User: The target is a YcfA family protein: MPKLPVLTPRDVIRILEKRGFVLDRAKGSHHIYLHPDTKRRTVVPVHRRDLPQGTLLSILKQAGIDREELEELL
The starting design is an antibody Fv: VH: QVQLVQSGAEVKKPGASVKVSCKAFGYTSTKNSTHWVRQAPGQGLEWVGWIFPKFGTTNYAQKFQGRVTMTRDTSISTAYMELSRLRSDDTAVYYCAREGGPIGQRRYFDYWGQGTMVTVSS VL: DIQMTQSPSSVSASVGDRVTIACRASQSDDNYVNWYQQRPGKAPQLLIYATSNRQSGVPSRFSGSGSGTDFTLTINSLQPEDFATYYCQQKSYSTFTFGGGTKLEIK

The two are predicted to dock like this:
């Protein structure tokens, strides 16, 4: 499978915002984002370093963002 | 070359609404967020909010929540900002600006429209 | 929201002087700022992005530095065309905040 891009939590939050997600709540270093229309939730572990590829994949799957849509949001 | 061209000056009475347009040239407008920034006479810059044209998603400064609406028409590469229930302290130049920079932590406004003067007076 | 405090609010200086403008964020949610120059009667223009990177076409006499909550813009050897107002800007998640501005006046 093609590798996902290397992204920080701030990059992912920007992608989620562009797609219509809003911060629902912060639980320590975990920020929960909600899409008001689709009701999807995803959890972003907030820190200052790059997200592991598996974590990024999980965030995107929970948000309903596929590879093609991700490239439009970058 | 990238250019943002805004609609002309407006004079409004208190309680009215104004809708300012910002037409984009020289880039794919659905790829970049458009920001709105205002500047009252003799004052500093004040961020109003952004719209991402691809999805029509928006985010507004708390001060403007409930009074500002940002929309777009992707077929003509144009963003709009509407401000309702105008009052005299809304008198300002309203700028649109493109959010530039590669994906990452480097977000900045690299191209600006010429500004639209909105005057609110009795 | 992040508060951005710029100082001084105005400064008078002569051609050839070194001028330093400070910007302080109320929180360190973002570790860098952008700087914009606005000449009288004109729209703002990007000068410095990500704290220290000059935008294309910006003269090397402009430099930026800082970290945490404290950031500076320095103009070495001030030129007549540098007469303008300078704004810092920071992003916090989905919002943006400008400093109050620093008006640079030529003596």
């Amino acid at each position: 499978m093609p590798k996902l891009p290397v992204l920080t939590p701030r990059d992912v939050i920007r992608i989620l915002e562009k797609r219509g997600f809003v911060l629902d709540r912060a639980k320590g270093s975990h920020h929960i984002y909600l899409h008001p229309d689709t009701k999807r939730r995803t959890v972003v572990p907030v820190h200052r370093r790059d997200l592991p590829q598996g974590t990024l994949l999980s965030i995107l799957k929970q948000a309903g963002i596929d590879r093609e849509e991700l490239e439009e949001l970058l | 070359q990238v250019q943002l061209v805004q609609s002309g000056a407006e004079v409004k009475k208190p309680g009215a609404s104004v809708k300012v347009s910002c037409k984009a040239f020289g880039y794919t407008s659905t790829k970049n967020s458009t920001h709105w920034v205002r500047q009252a006479p003799g004052q500093g810059l004040e961020w109003v909010g952004w719209i991402f044209p691809k999805f029509g998603t928006t985010n507004y400064a708390q001060k403007f929540q409930g009074r500002v609406t940002m929309t777009r028409d992707t077929s003509i590469s144009t963003a709009y900002m509407e401000l309702s229930r105008l009052r005299s302290d809304d008198t300002a130049v309203y700028y649109c600006a493109r959010e530039g920079g590669p994906i990452g932590q480097r977000r900045y406004f690299d191209y600006w429209g010429q500004g639209t003067m909105v005057t609110v007076s009795s | 929201d992040i508060q951005m405090t710029q100082s001084p609010s105005s400064v008078s200086a002569s051609v050839g002087d070194r001028v330093t403008i400070a910007c302080r964020a109320s929180q360190s949610d973002d570790n860098y700022v952008n700087w914009y120059q606005q000449r009288p009667g004109k729209a703002p223009q990007l000068l410095i992005y990500a704290t220290s990177n000059r935008q294309s076409g910006v003269p090397s006499r402009f430099s930026g530095s800082g970290s945490g909550t404290d950031f500076t813009l320095t103009i070495n050897s001030l030129q007549p065309e540098d007469f303008a107002t300078y704004y810092c800007q920071q992003k916090s998640y989905s919002t943006f905040t400008f400093g109050g501005g620093t008006k640079l006046e030529i003596k």
How does it sit?

Reply: All structures and outcomes here are computed, not measured. Numbering is sequential along each chain.

The antibody mainly covers a charged helix. Heavy-chain W50 rests on target E17, F52 and T57 meet target K18, and E99 pairs with target R14. Light-chain D30 pairs with target R10.

User: Heavy-chain I103 touches target D11 and L74, and Q105 grazes D11. Is I to Y at position 103, with Q to S at position 105, a gain or a loss?

Reply: A predicted gain, so this variant becomes the incumbent, the design that further mutations build on. Y103 lies against target P5 and L74, while S105 has no stable contact. The ring may suit that nonpolar patch, but neither mutation can be credited alone.

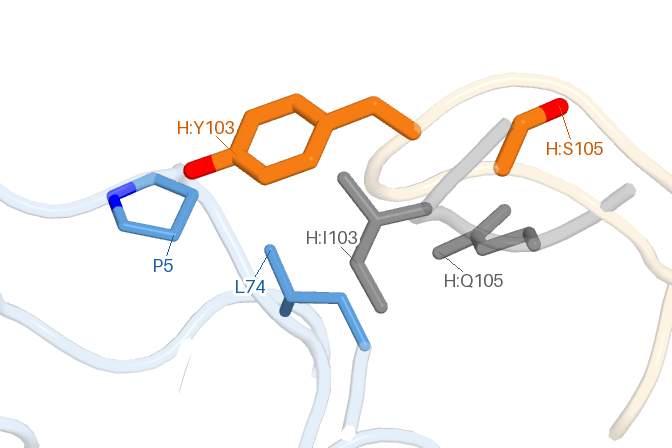
Heavy-chain I to Y at position 103 and Q to S at position 105, with old side chains gray, new ones orange, and target P5 and L74 blue. Each close-up shows one of several predicted models, with close polar atoms joined by dashes; the text counts only contacts that most of the models share.

User: Light-chain D30 now only brushes target R10. Choose one label for D to S at position 30: beneficial, detrimental, or neutral.

Reply: Detrimental, as modelled. S30 finds no lasting contact and the antibody shifts. Negative charge near R10 may help even without close pairing.

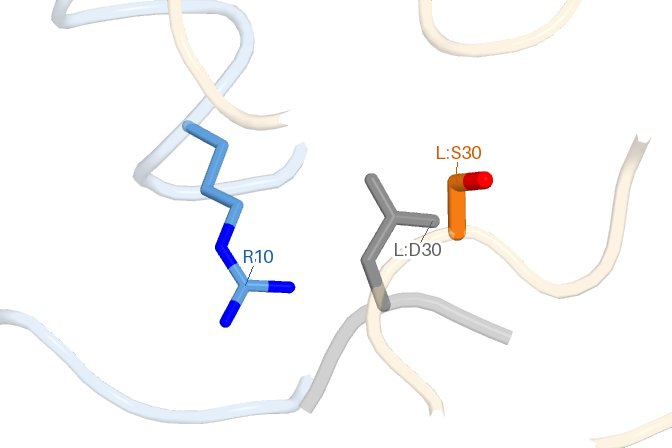
Light-chain D to S at position 30, with target R10.

User: Heavy-chain S33 scarcely reaches target R14 and K18. How would S to F at position 33 change the interaction?

Reply: It is predicted to strengthen it, and F33 joins the incumbent. The ring lies against target R14, E17 and K18, and the antibody resettles, trading some neighbouring contacts. It probably fills space along the hydrocarbon stems of those charged side chains.

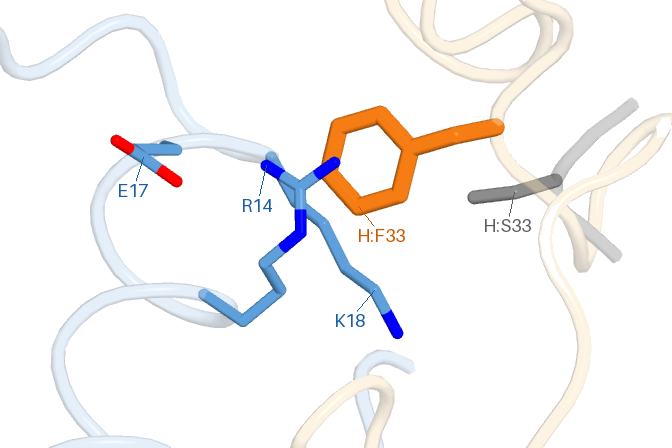
Heavy-chain S to F at position 33, with target R14, E17 and K18.

User: Heavy-chain F55 touches target R19 and L73; light-chain K91 lies against target R14 and pairs with E17. I'm thinking about F to N at position 55 with K to Y at position 91. Worth it?

Reply: Probably not; binding is predicted to fall sharply. N55 hydrogen-bonds to the target K18 backbone, Y91 meets target R10, and the pose moves. Losing either the ring's packing or the lysine's salt bridge could be responsible.

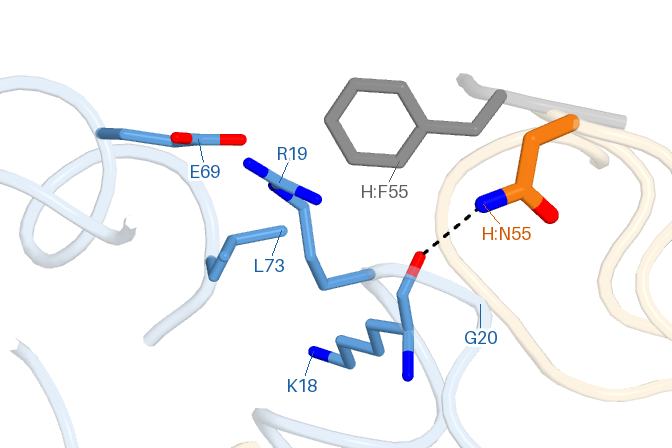
Heavy-chain F to N at position 55, with target K18, R19 and L73 among the residues drawn.

User: Heavy-chain R107 presses against target R10, another positive charge. What's the likely effect of R to E at position 107?

Reply: A gain in predicted binding, and E107 enters the incumbent. It still touches R10 and adds a salt bridge, apparently turning repulsion into attraction.

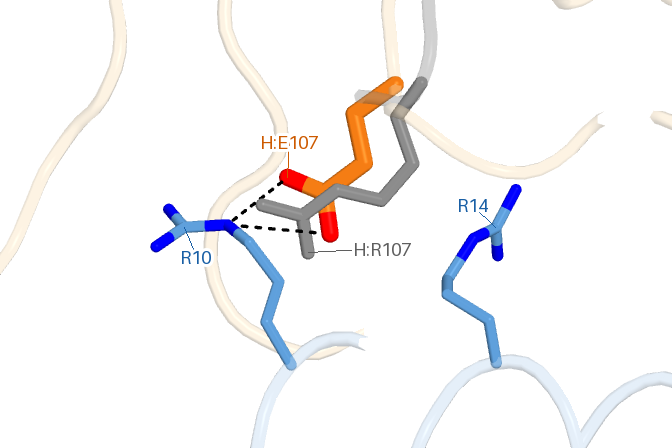
Heavy-chain R to E at position 107, with target R10 and R14.

User: Heavy-chain R106 forms a salt bridge with target D11. Is R to S at position 106 a gain or a loss?

Reply: Seemingly neither; the prediction is a wash, so R106 stays. Serine makes no persistent contact, suggesting that the bridge adds little overall.

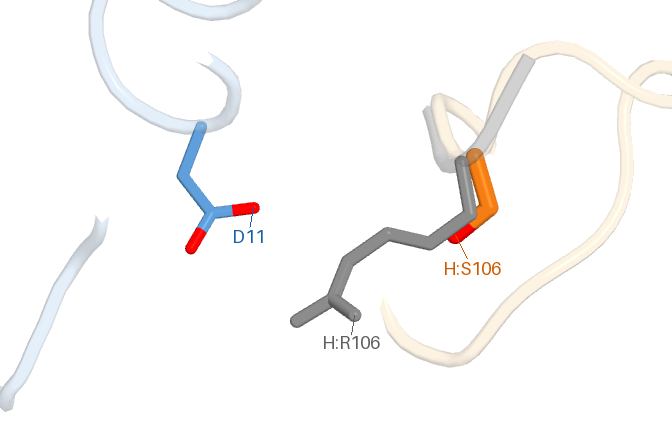
Heavy-chain R to S at position 106, with target D11.

User: Heavy-chain K31 skims target K18 and L74. Is K to W at position 31 beneficial, detrimental, or neutral?

Reply: Neutral in the prediction, and the incumbent stands. W31 reaches target E72, but heavy-chain F33 loses target E17 and light-chain F96 loses target R14. These changes may cancel.

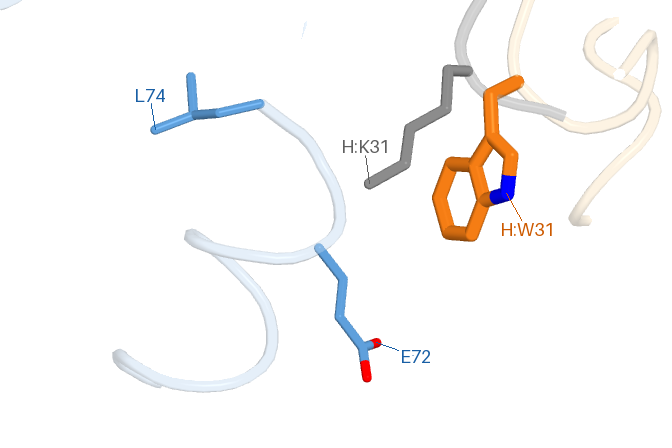
Heavy-chain K to W at position 31, with target E72 and L74.

User: Heavy-chain F33 covers target R14, E17 and K18; light-chain N31 grazes target R10. How would F to K at position 33 with N to D at position 31 change the interaction?

Reply: The pair is expected to weaken it. K33 pairs with E17 and touches K18 but leaves R14, while D31 holds no contact. A salt bridge may be a poor substitute for the ring's broad packing, though either mutation could contribute.

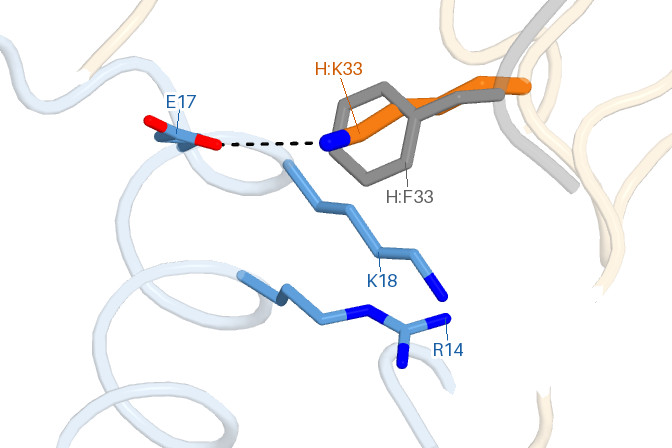
Heavy-chain F to K at position 33, with target R14, E17 and K18.

User: Heavy-chain F52 rests on target K18. Is F to Y at position 52 worth it?

Reply: Not for binding; no real change is expected, so F52 stays. Tyrosine keeps the same contact, and its hydroxyl appears to add nothing.

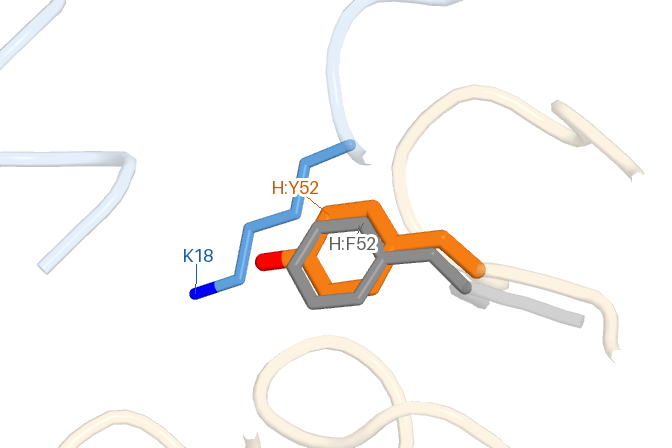
Heavy-chain F to Y at position 52, with target K18.

User: Light-chain K91 pairs with target E17 but sits against the positive R14. What's the likely effect of K to E at position 91?

Reply: A large loss in predicted binding. E91 touches target R10 instead, the E17 bridge disappears, and light-chain F96 leaves R14. Pairing with E17 probably outweighs the nearby like charge, which also fits the tyrosine variant here.

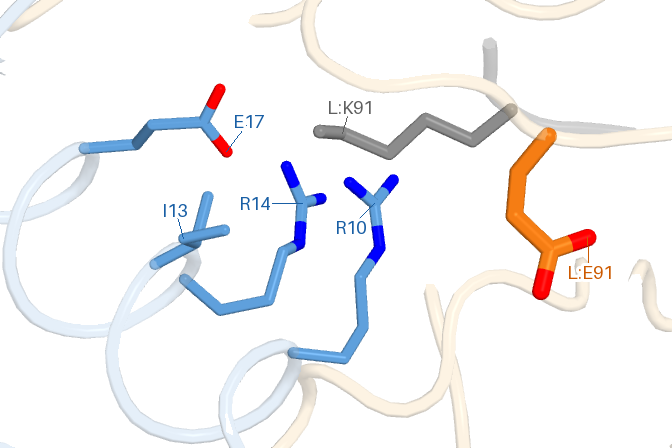
Light-chain K to E at position 91, with target R10, I13, R14 and E17.

User: Heavy-chain E107 has a salt bridge to target R10. Is E to P at position 107 a gain or a loss?

Reply: A loss, by the prediction. Proline merely brushes target R14, and heavy-chain Y103, S105 and R106 lose contacts. It removes the charge pair and may also bend the loop unfavorably.

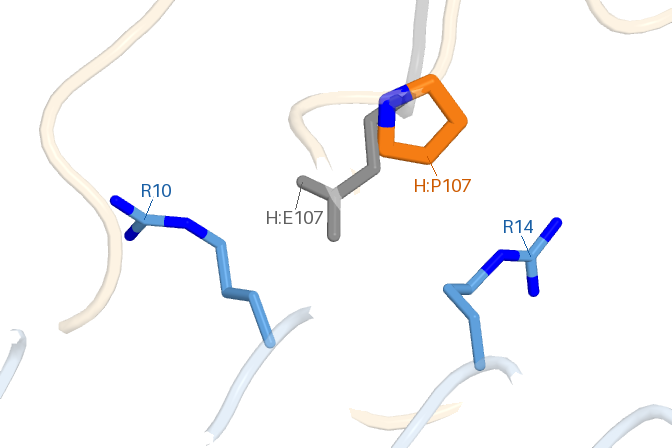
Heavy-chain E to P at position 107, with target R10 and R14.

User: Heavy-chain S105 now nestles against target R14. Choose a label for S to E at position 105: beneficial, detrimental, or neutral.

Reply: Detrimental, as computed. E105 only grazes target D11, and heavy-chain R106 loses its bridge to that residue. Glutamate may be too long here, or be repelled by D11.

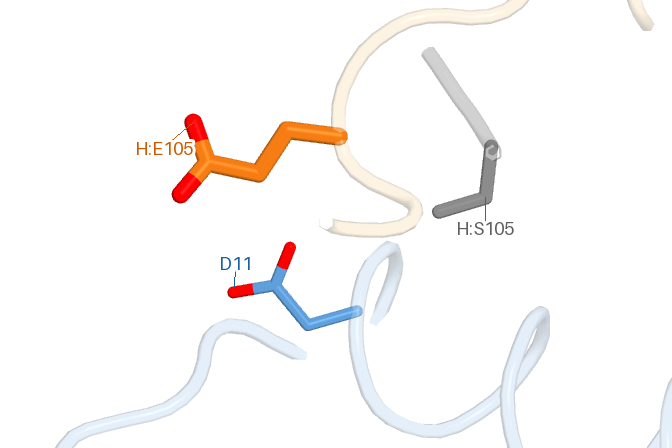
Heavy-chain S to E at position 105, with target D11.

User: Heavy-chain F33 spans target R14, E17 and K18. Heavy-chain Y103 now touches target L7 and L74, its backbone bonding to K18. How would F to Q at position 33 with Y to N at position 103 change the interaction?

Reply: They are predicted to weaken it greatly. Q33 retains only K18. N103 keeps K18 and L74, adding a hydrogen bond to the L74 backbone, but loses L7. Reduced aromatic packing is a plausible cause, though the two effects cannot be separated.

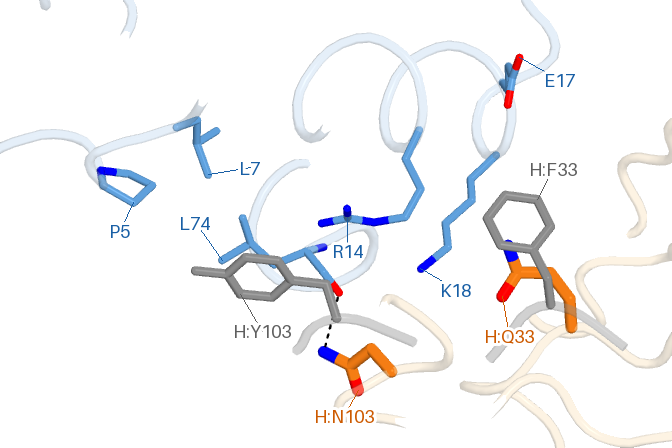
Heavy-chain F to Q at position 33 and Y to N at position 103, with target P5, L7, R14, E17, K18 and L74.

User: I'm thinking about heavy-chain F to D at position 33 alone, replacing the ring over target R14, E17 and K18. Worth it?

Reply: Probably not; a steep drop in binding is predicted. D33 forms a salt bridge with R14 and touches K18, but loses E17. The site seems to favor broad packing over charge pairing, and E17 may repel the acid.

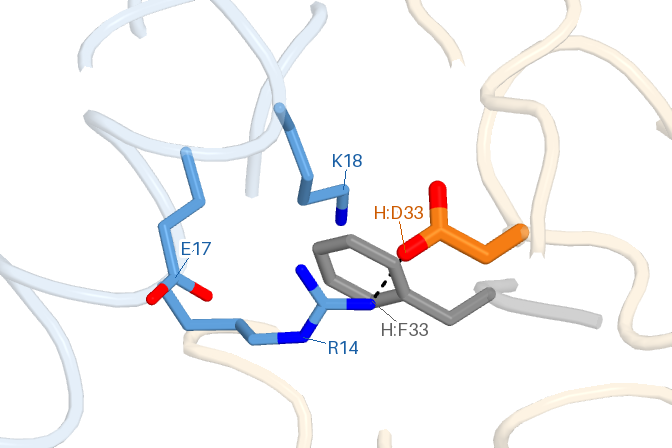
Heavy-chain F to D at position 33, with target R14, E17 and K18.

User: Heavy-chain F33 covers that same patch, and E107 pairs with target R10. What's the likely effect of F to S at position 33 with E to Y at position 107?

Reply: A large computed loss in binding. S33 hydrogen-bonds to target R14, while Y107 touches R10 and R14 and bonds to the R10 backbone. Together they apparently cannot replace the F33 ring and the salt bridge.

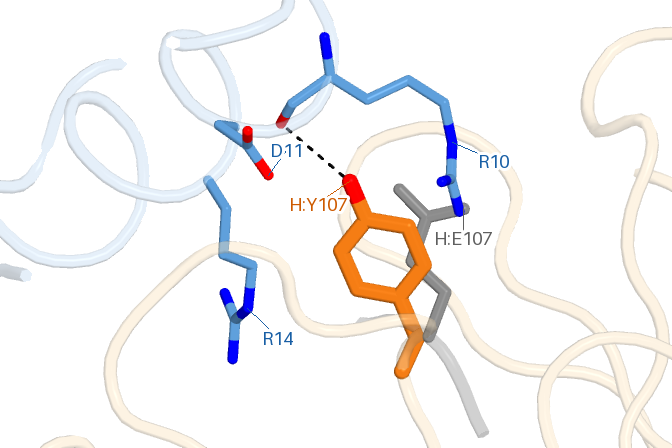
Heavy-chain E to Y at position 107, with target R10, D11 and R14.

User: Light-chain D29 has no stable hold on the target in the incumbent. Is D to Q at position 29 a gain or a loss?

Reply: Seemingly neither; predicted binding is about the same, and D29 stays. Q29 also stays out of steady contact, which probably explains it.

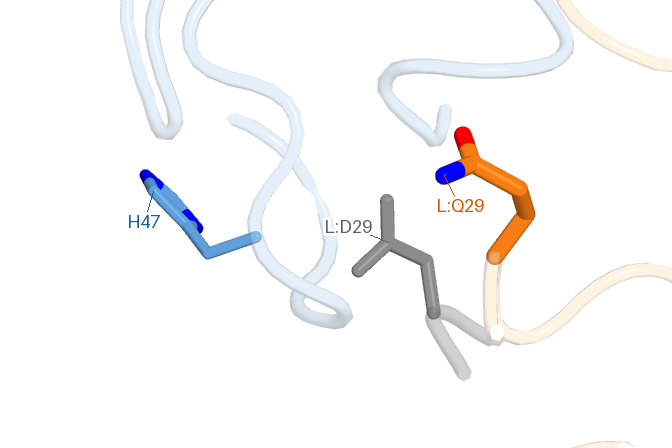
Light-chain D to Q at position 29, with target H47.

User: Which design comes out best?

Reply: The incumbent with heavy-chain F33, Y103, S105 and E107: VH: QVQLVQSGAEVKKPGASVKVSCKAFGYTSTKNFTHWVRQAPGQGLEWVGWIFPKFGTTNYAQKFQGRVTMTRDTSISTAYMELSRLRSDDTAVYYCAREGGPYGSREYFDYWGQGTMVTVSS VL: DIQMTQSPSSVSASVGDRVTIACRASQSDDNYVNWYQQRPGKAPQLLIYATSNRQSGVPSRFSGSGSGTDFTLTINSLQPEDFATYYCQQKSYSTFTFGGGTKLEIK
It is predicted to bind far better than the start, with a confidently modelled interface.

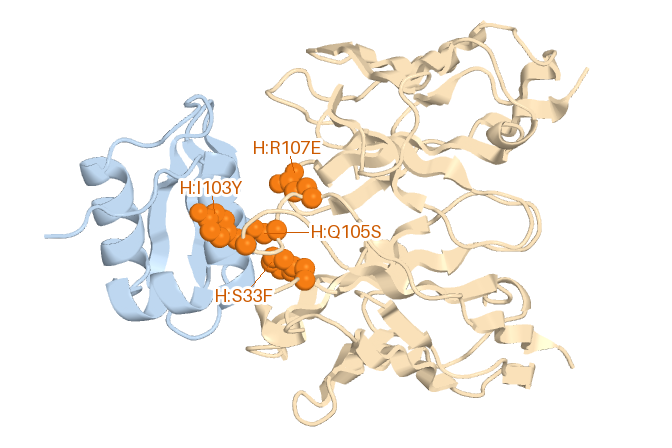
The whole final complex, with the target pale blue, the binder pale orange, and side chains that differ from the start as orange spheres.

User: What does this target want from a binder?

Reply: The predictions favor an aromatic ring at heavy-chain 33 across target R14, E17 and K18, an acid at heavy-chain 107 facing target R10, and lysine at light-chain 91 paired with target E17. They also favor keeping light-chain D30 near R10 and a small serine at heavy-chain 105. Heavy-chain Y103 and F55 cover target leucines, though the support for those rings comes only from paired mutations.

Heavy-chain 31, 52 and 106 and light-chain 29 tolerate the substitutions described, without gain. The predictions disfavor polar or charged replacements for heavy-chain F33, proline at heavy-chain 107, and glutamate at heavy-chain 105 or light-chain 91. This helix mixes positive and negative residues, so a nearby arginine alone is not reason enough to add an acid.